The starting design is a helical minibinder of 88 residues, and its target is the psi subunit of DNA polymerase III from Chitinophagaceae.

Target sequence: MTDFPRILNTEIIDTEIDIFWQNDHIAMPDMSPRKVLIVTTQHNENSAEQAQLNKIINACKLTAEQYNIIQVATGKQVAWHQIKNTIQPENVLLFGVHPNQLGVSALFRLNSINHFDGAKWIPTLSLQELEQQPQAKKDLWSNALKPIFADQQ

Starting design: SLDVTPEDVENMSVDEAAEVVEELGEELLELIDESDEEESELHKRVVRAELSQLSLLEEYGPHAKSLLRNIIATFRQGIKVYRERRAQ

Backbone model:
Amino acid sequence: MTDFPRILNTEIIDTEIDIFWQNDHIAMPDMSPRKVLIVTTQHNENSAEQAQLNKIINACKLTAEQYNIIQVATGKQVAWHQIKNTIQPENVLLFGVHPNQLGVSALFRLNSINHFDGAKWIPTLSLQELEQQPQAKKDLWSNALKPIFADQQ
Amino acid sequence: SLDVTPEDVENMSVDEAAEVVEELGEELLELIDESDEEESELHKRVVRAELSQLSLLEEYGPHAKSLLRNIIATFRQGIKVYRERRAQ
């Protein structure tokens, strides 16, 4: 292992049109403010990805009233400033979703707690990748999820 | 300044690139303050959050320039958007 934690790879945004900077809003789903936001790639309700997510939600002791889920397709963006304004999450979990898809330029350490704009951000692998990489799932739990959701009860 | 592109960061020191980010951030925040748009306060909050990343540069080690390049690209886009709005 290197002396530095893994950093989520970021790409330079080179388009002249970026949803983050436009005044036009993409319609947010009708969501209530909840402390945890889960952001994933697209998957079906009956998928292995959803089953993996449900296990993580259960391990974190989260009830349905404590989280919102947003799915973001590859190459699509959702504006973070609109998300924060609408649902005010305190914890943001990214499963296979890059921060630049939310218009965030910060580099985050994978499977770790990162602080940005008044929230804790935990970027990790996609749900599919986590199923196939038990060590990554252990790192996610040990370094980020346990400290937030289990150790502070 | 807008004359510095994200690609120019490869030929700068971390300190030089950080100064560019601060200059772009100051200009961007001024442009946002001049706007009457409802989104402007939300944009300003995120811009300040991105600027706060500068206090973490040492912790990023070899990745510090990647962070600065990303911020420069984003701030340049924001300045372009807000200048266009002002000109209308």

The binder meets the target mainly through its third and fourth helices. Helix 3 runs past the target's Phe20, Trp21, His81, Phe116 and Asp117 and reaches the loop carrying Ser105 to Leu107. Helix 4 lies against that same loop, the target's N-terminal stretch and its Trp21.

All structures and binding effects described here are computed, and only experiment could confirm them. Each variant is compared with the parent, the best design up to that point.

## Variant 1: Y60P

The binder's Tyr60, at the end of helix 3, rests against the target's Leu107 and hydrogen-bonds to its backbone. With Y60P in place, predicted binding falls. Proline makes no lasting contact, and the neighbouring binder residues Glu59 and Pro62 let go of the target's Arg109 and Phe4. Proline probably lacks both the reach and the hydrogen-bond donor needed here.

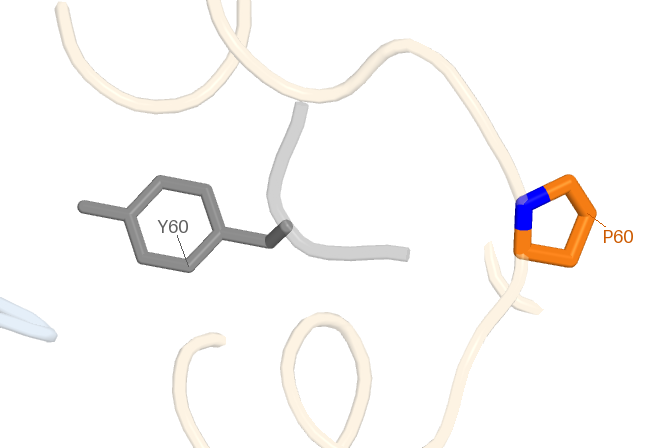
Y60P, with the old binder overlaid on the new pose, the old side chain gray and the new one orange; no target residue, blue in these close-ups, is near enough to draw. In every panel, a dashed line is a polar contact in that particular model; only those that persist from model to model count as bonds in the text.

## Variant 2: E50K

Glu50, midway along binder helix 3, hydrogen-bonds to the backbone of the target's Ser105 and Ala106 and lies against its Phe116. E50K gives a far worse binder in the prediction, and the complex can no longer be modelled with confidence. A carboxylate can accept hydrogen bonds from backbone amides whereas lysine only donates, so the swap likely removes an anchor.

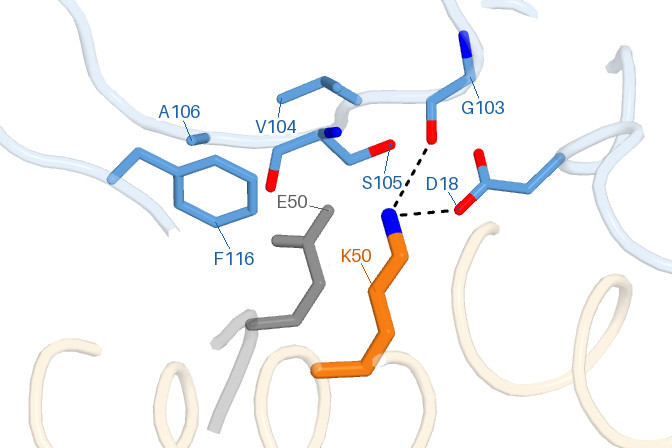
E50K beside the target's Ser105, Ala106 and Phe116.

## Variant 3: P6R

Pro6, in binder helix 1, only grazes the target's Ile12. If P6R is made, the binder is expected to bind less well. Arginine merely brushes the target's Ile12 and Asp14, while distant hydrogen bonds to its His81 and Arg109 disappear. The local contacts do not explain this, though proline may help set the binder's shape.

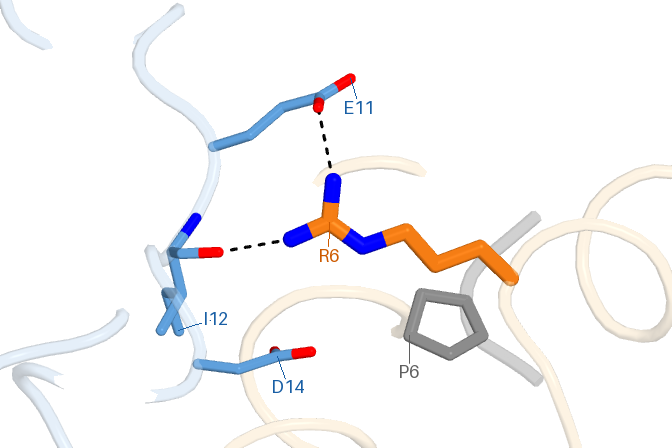
P6R near the target's Glu11, Ile12 and Asp14.

## Variant 4: E59P

The backbone of Glu59, late in binder helix 3, hydrogen-bonds to the target's Arg109. E59P yields a looser modelled complex. That bond is gone, and proline only skims the target's Phe4 and Pro5. Its ring plausibly distorts the helical turn that presented the backbone.

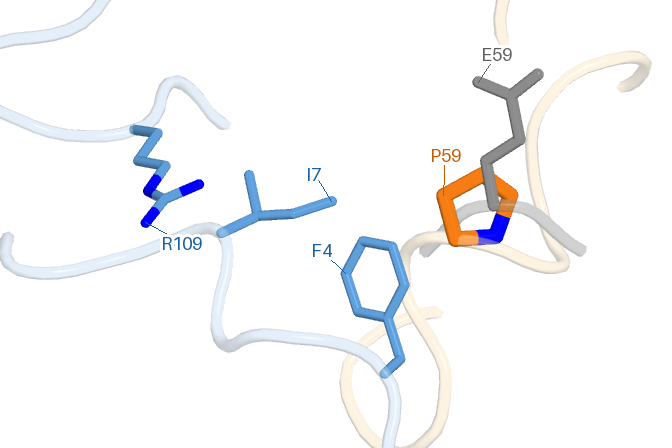
E59P with the target's Phe4, Ile7 and Arg109.

## Variant 5: S66E

Ser66, in binder helix 4, makes only glancing contact with the target's Leu107. S66E seems to help predicted binding, and it is carried forward into the new parent. Glutamate settles against the target's Thr10, although the binder's Glu37 loses its hydrogen bond to the target's Asn23. The longer side chain probably spans a gap that serine leaves open.

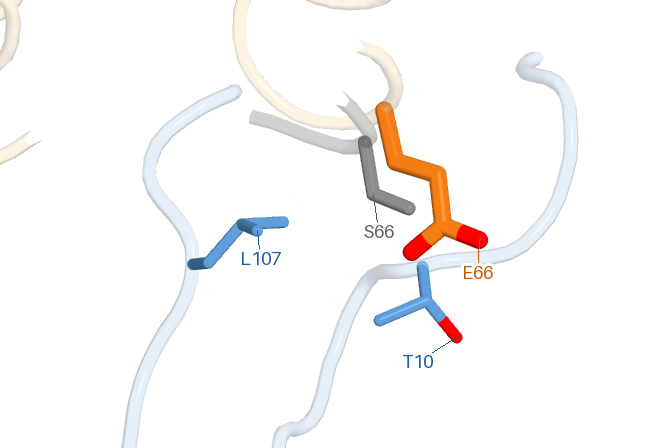
S66E with the target's Thr10 and Leu107.

## Variant 6: E39V

Glu39, at the start of binder helix 3, hydrogen-bonds to the target's His25 and His81. E39V is predicted to be roughly on par with the parent, which is retained. Valine lightly touches the target's Asn23, His81 and Gln82 and has no side-chain hydrogen bonds to offer. The binder's Glu37 regains its bond to the target's Asn23, which may compensate.

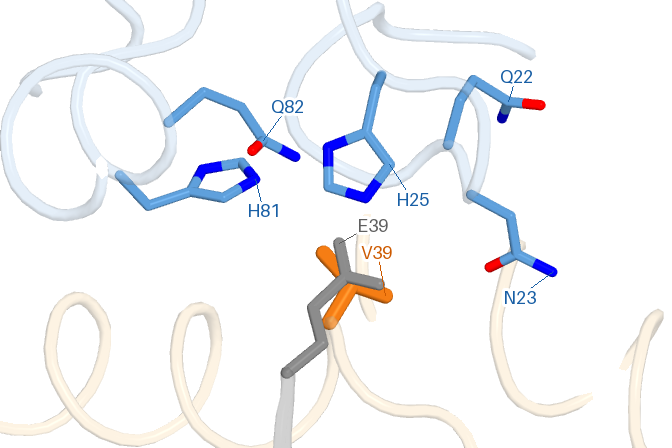
E39V among the target's Asn23, His25, His81 and Gln82.

## Variant 7: V21A

Val21, in binder helix 2, has no consistent contact with the target. With V21A in place, predicted binding rises sharply, and the swap joins S66E in the parent. Alanine does not engage the target either, but the binder's Val47 now meets the target's Phe20, while the binder's Arg69 leaves the target's Ile12. The effect appears indirect: a smaller, helix-favouring side chain may let the binder's helices settle into a better fit.

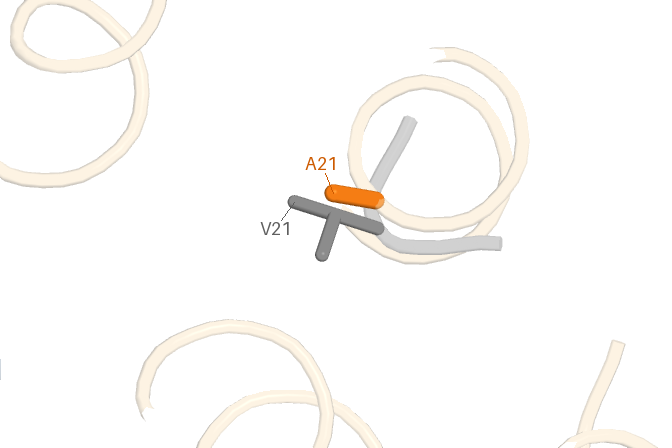
V21A, with no target residue near enough to draw.

## Variant 8: Y60R

The binder's Tyr60 still holds the target's Leu107 by packing and by a bond to its backbone. Y60R makes a much worse predicted binder. Arginine keeps both interactions but brings a positive charge near the target's Arg109, and the binder's Val47 parts from the target's Phe20. Repulsion is a likely cause; taken with the proline variant, this suggests the site needs reach without positive charge.

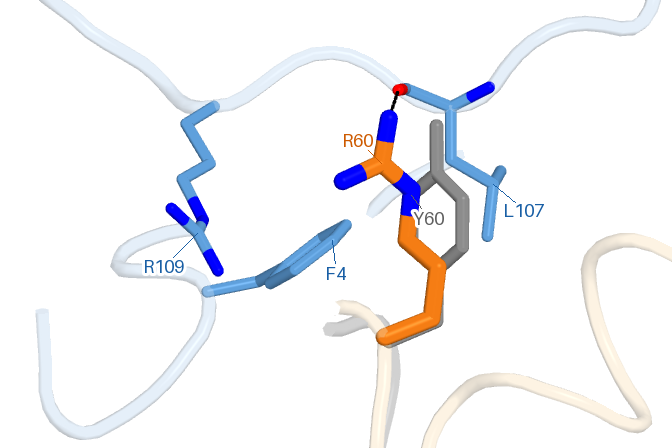
Y60R with the target's Phe4, Leu107 and Arg109.

## Variant 9: R45H

Arg45, in binder helix 3, forms a salt bridge with the target's Asp117, despite lying close to the target's positively charged Lys84. If R45H is made, the binder is expected to bind far more weakly. Histidine hardly reaches either residue. Being shorter and mostly uncharged, it presumably cannot replace the salt bridge.

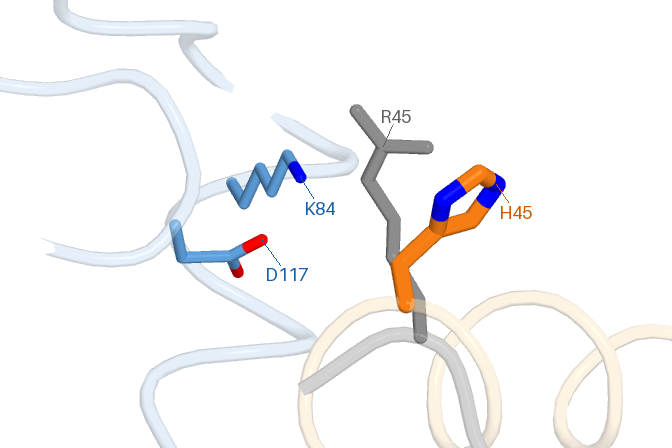
R45H facing the target's Lys84 and Asp117.

## Variant 10: E39A

In this parent, the binder's Glu39 lies against the target's His81 and hydrogen-bonds to it. E39A yields a much looser binder in the model. Alanine contacts the target's Asn23 instead, and the binder's His43 picks up a bond to the target's His81. Losing the carboxylate may contribute, but valine was tolerated in an earlier parent, so that is unlikely to be the whole explanation.

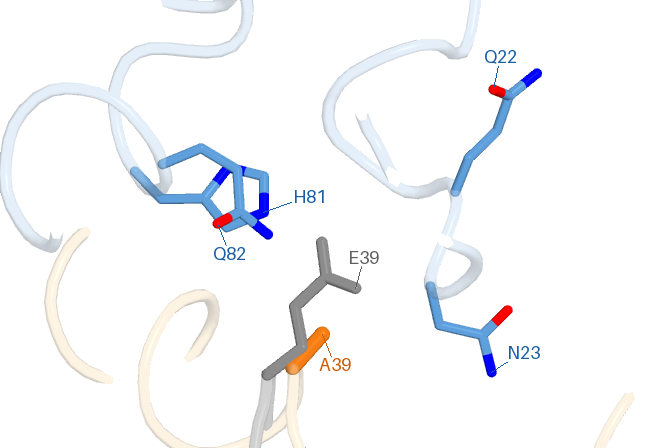
E39A with the target's Gln22, Asn23, His81 and Gln82.

## Variant 11: H43F

His43, in binder helix 3, nestles among the target's Phe20, Trp21 and His81 and hydrogen-bonds to the Phe20 backbone. H43F seems to hurt predicted binding badly. Phenylalanine lies against the target's Trp21, Gln22, Asn23 and His81, but the bond is lost, and the binder's Val46 and Val47 also leave the target's Phe20. This aromatic patch apparently needs a ring that can also donate a hydrogen bond.

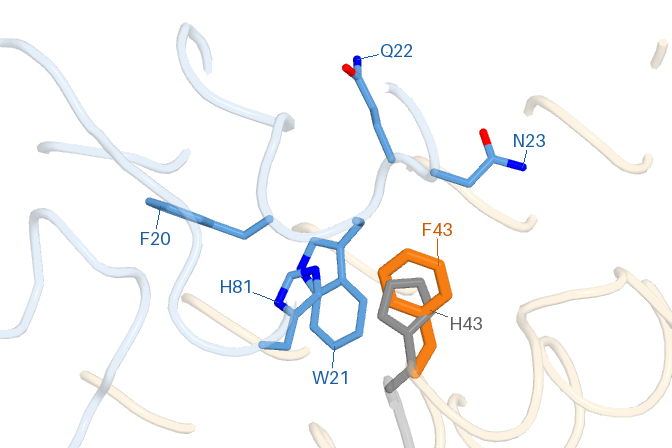
H43F among the target's Phe20, Trp21, Asn23 and His81.

## Variant 12: H63L

His63, at the start of binder helix 4, sits against the target's Ile7. H63L is predicted to be far poorer than the parent. Leucine loses that contact and only brushes the target's Leu107. The flat imidazole may fit here in a way that a branched side chain, though more hydrophobic, cannot.

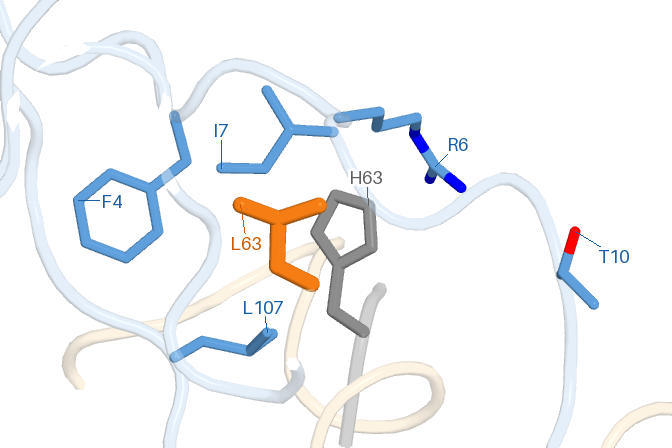
H63L near the target's Phe4, Ile7 and Leu107.

## Variant 13: R45N

The parent retains Arg45 and its salt bridge to the target's Asp117. With R45N in place, computed binding falls steeply. Asparagine makes only marginal contact with that aspartate. As with histidine, relieving the repulsion from the target's Lys84 does not seem to repay the loss of a long, positive side chain.

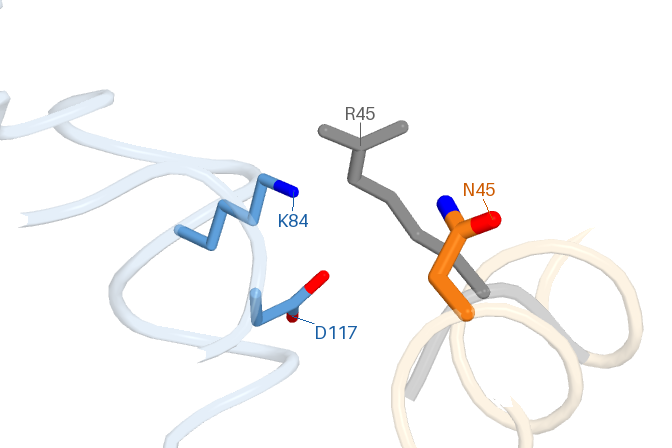
R45N facing the target's Lys84 and Asp117.

## Variant 14: Y82F

Tyr82, late in binder helix 4, leans on the target's Trp21. Y82F gives a far worse binder by prediction. Phenylalanine keeps that contact, but the binder's His43 and Val46 both disengage from the target's Phe20. The missing hydroxyl had no evident bond to the target, so any role it plays is probably indirect.

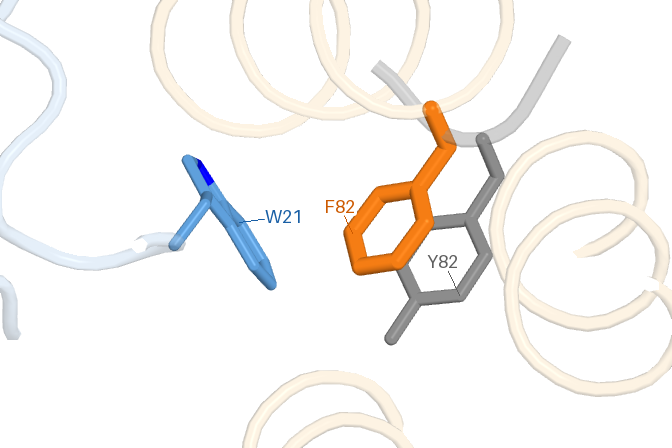
Y82F against the target's Trp21.

## Variant 15: E39V

This swap now falls on the parent carrying V21A, where Glu39 hydrogen-bonds to the target's His81. If E39V is made here, the binder is expected to bind much worse. Valine scarcely touches that histidine, and this time the binder's Glu37 gains no compensating bond. The value of Glu39 therefore seems to depend on the rest of the binder.

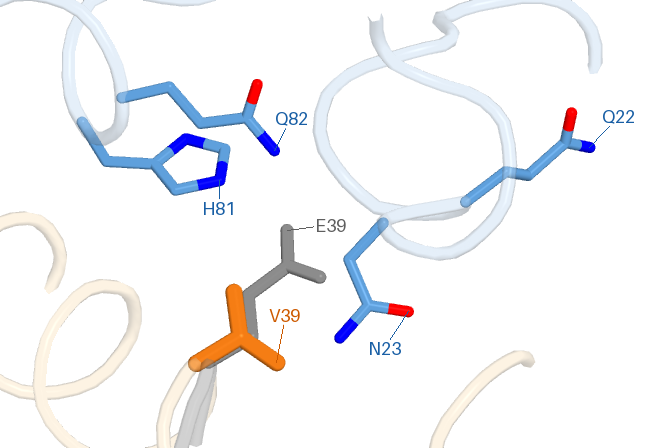
E39V with the target's Gln22, Asn23, His81 and Gln82.

## Variant 16: R69N

Arg69, in binder helix 4, now has only a faint contact with the target's Glu11. R69N yields a far looser predicted complex. Asparagine has no stable partner, and the binder's Val47 separates from the target's Phe20. Some long-range attraction may be lost, but so slight a contact hardly accounts for so large a drop.

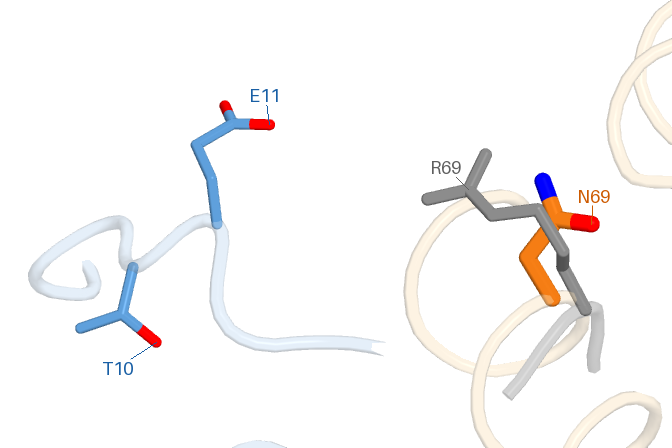
R69N near the target's Thr10 and Glu11.

## What the target asks of a binder

The best design carries V21A+S66E. It is predicted to bind far better than the starting design, with a confidently modelled interface.

Final design: SLDVTPEDVENMSVDEAAEVAEELGEELLELIDESDEEESELHKRVVRAELSQLSLLEEYGPHAKELLRNIIATFRQGIKVYRERRAQ

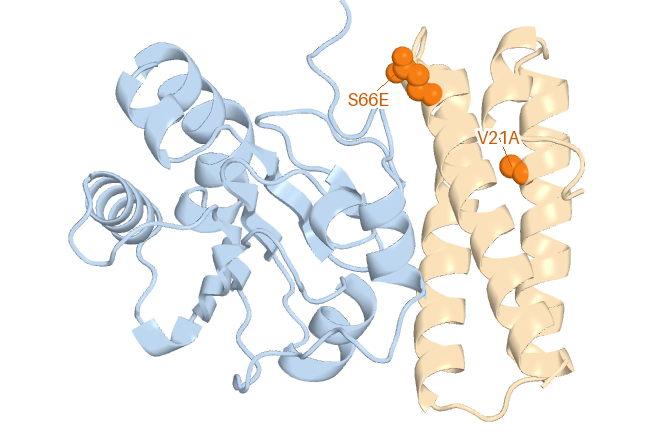
The final complex, with the target pale blue, the binder pale orange and the side chains that differ from the start as orange spheres.

Every swap made on this design is predicted to weaken binding greatly, and each loses some contact with the target's Phe20, usually that of the binder's Val47. These large drops may thus partly reflect a delicate overall fit rather than each side chain's own worth.

The predictions favor a helix 3 with polar anchors. Binder position 50 suits a carboxylate facing the backbone of the target's Ser105 and Ala106, and position 45 a long cation reaching the target's Asp117. Position 43 suits a hydrogen-bonding ring at the target's Phe20, and position 60 a tyrosine at the target's Leu107. In the final design, glutamate is also preferred at position 39, beside the target's His81. Among these anchors, the binder's Val46 and Val47 cover the target's Phe20 with nonpolar surface.

On helix 4, the predictions favor histidine at 63, glutamate over serine at 66 (where it finally lies against the target's Leu107), arginine at 69 and tyrosine at 82, the last two for unclear reasons. Away from the interface, they favor alanine at 21 and proline at 6. They argue against proline at 59 or 60, positive charge at 50 or close to the target's Arg109, and trading polar anchors for purely hydrophobic side chains.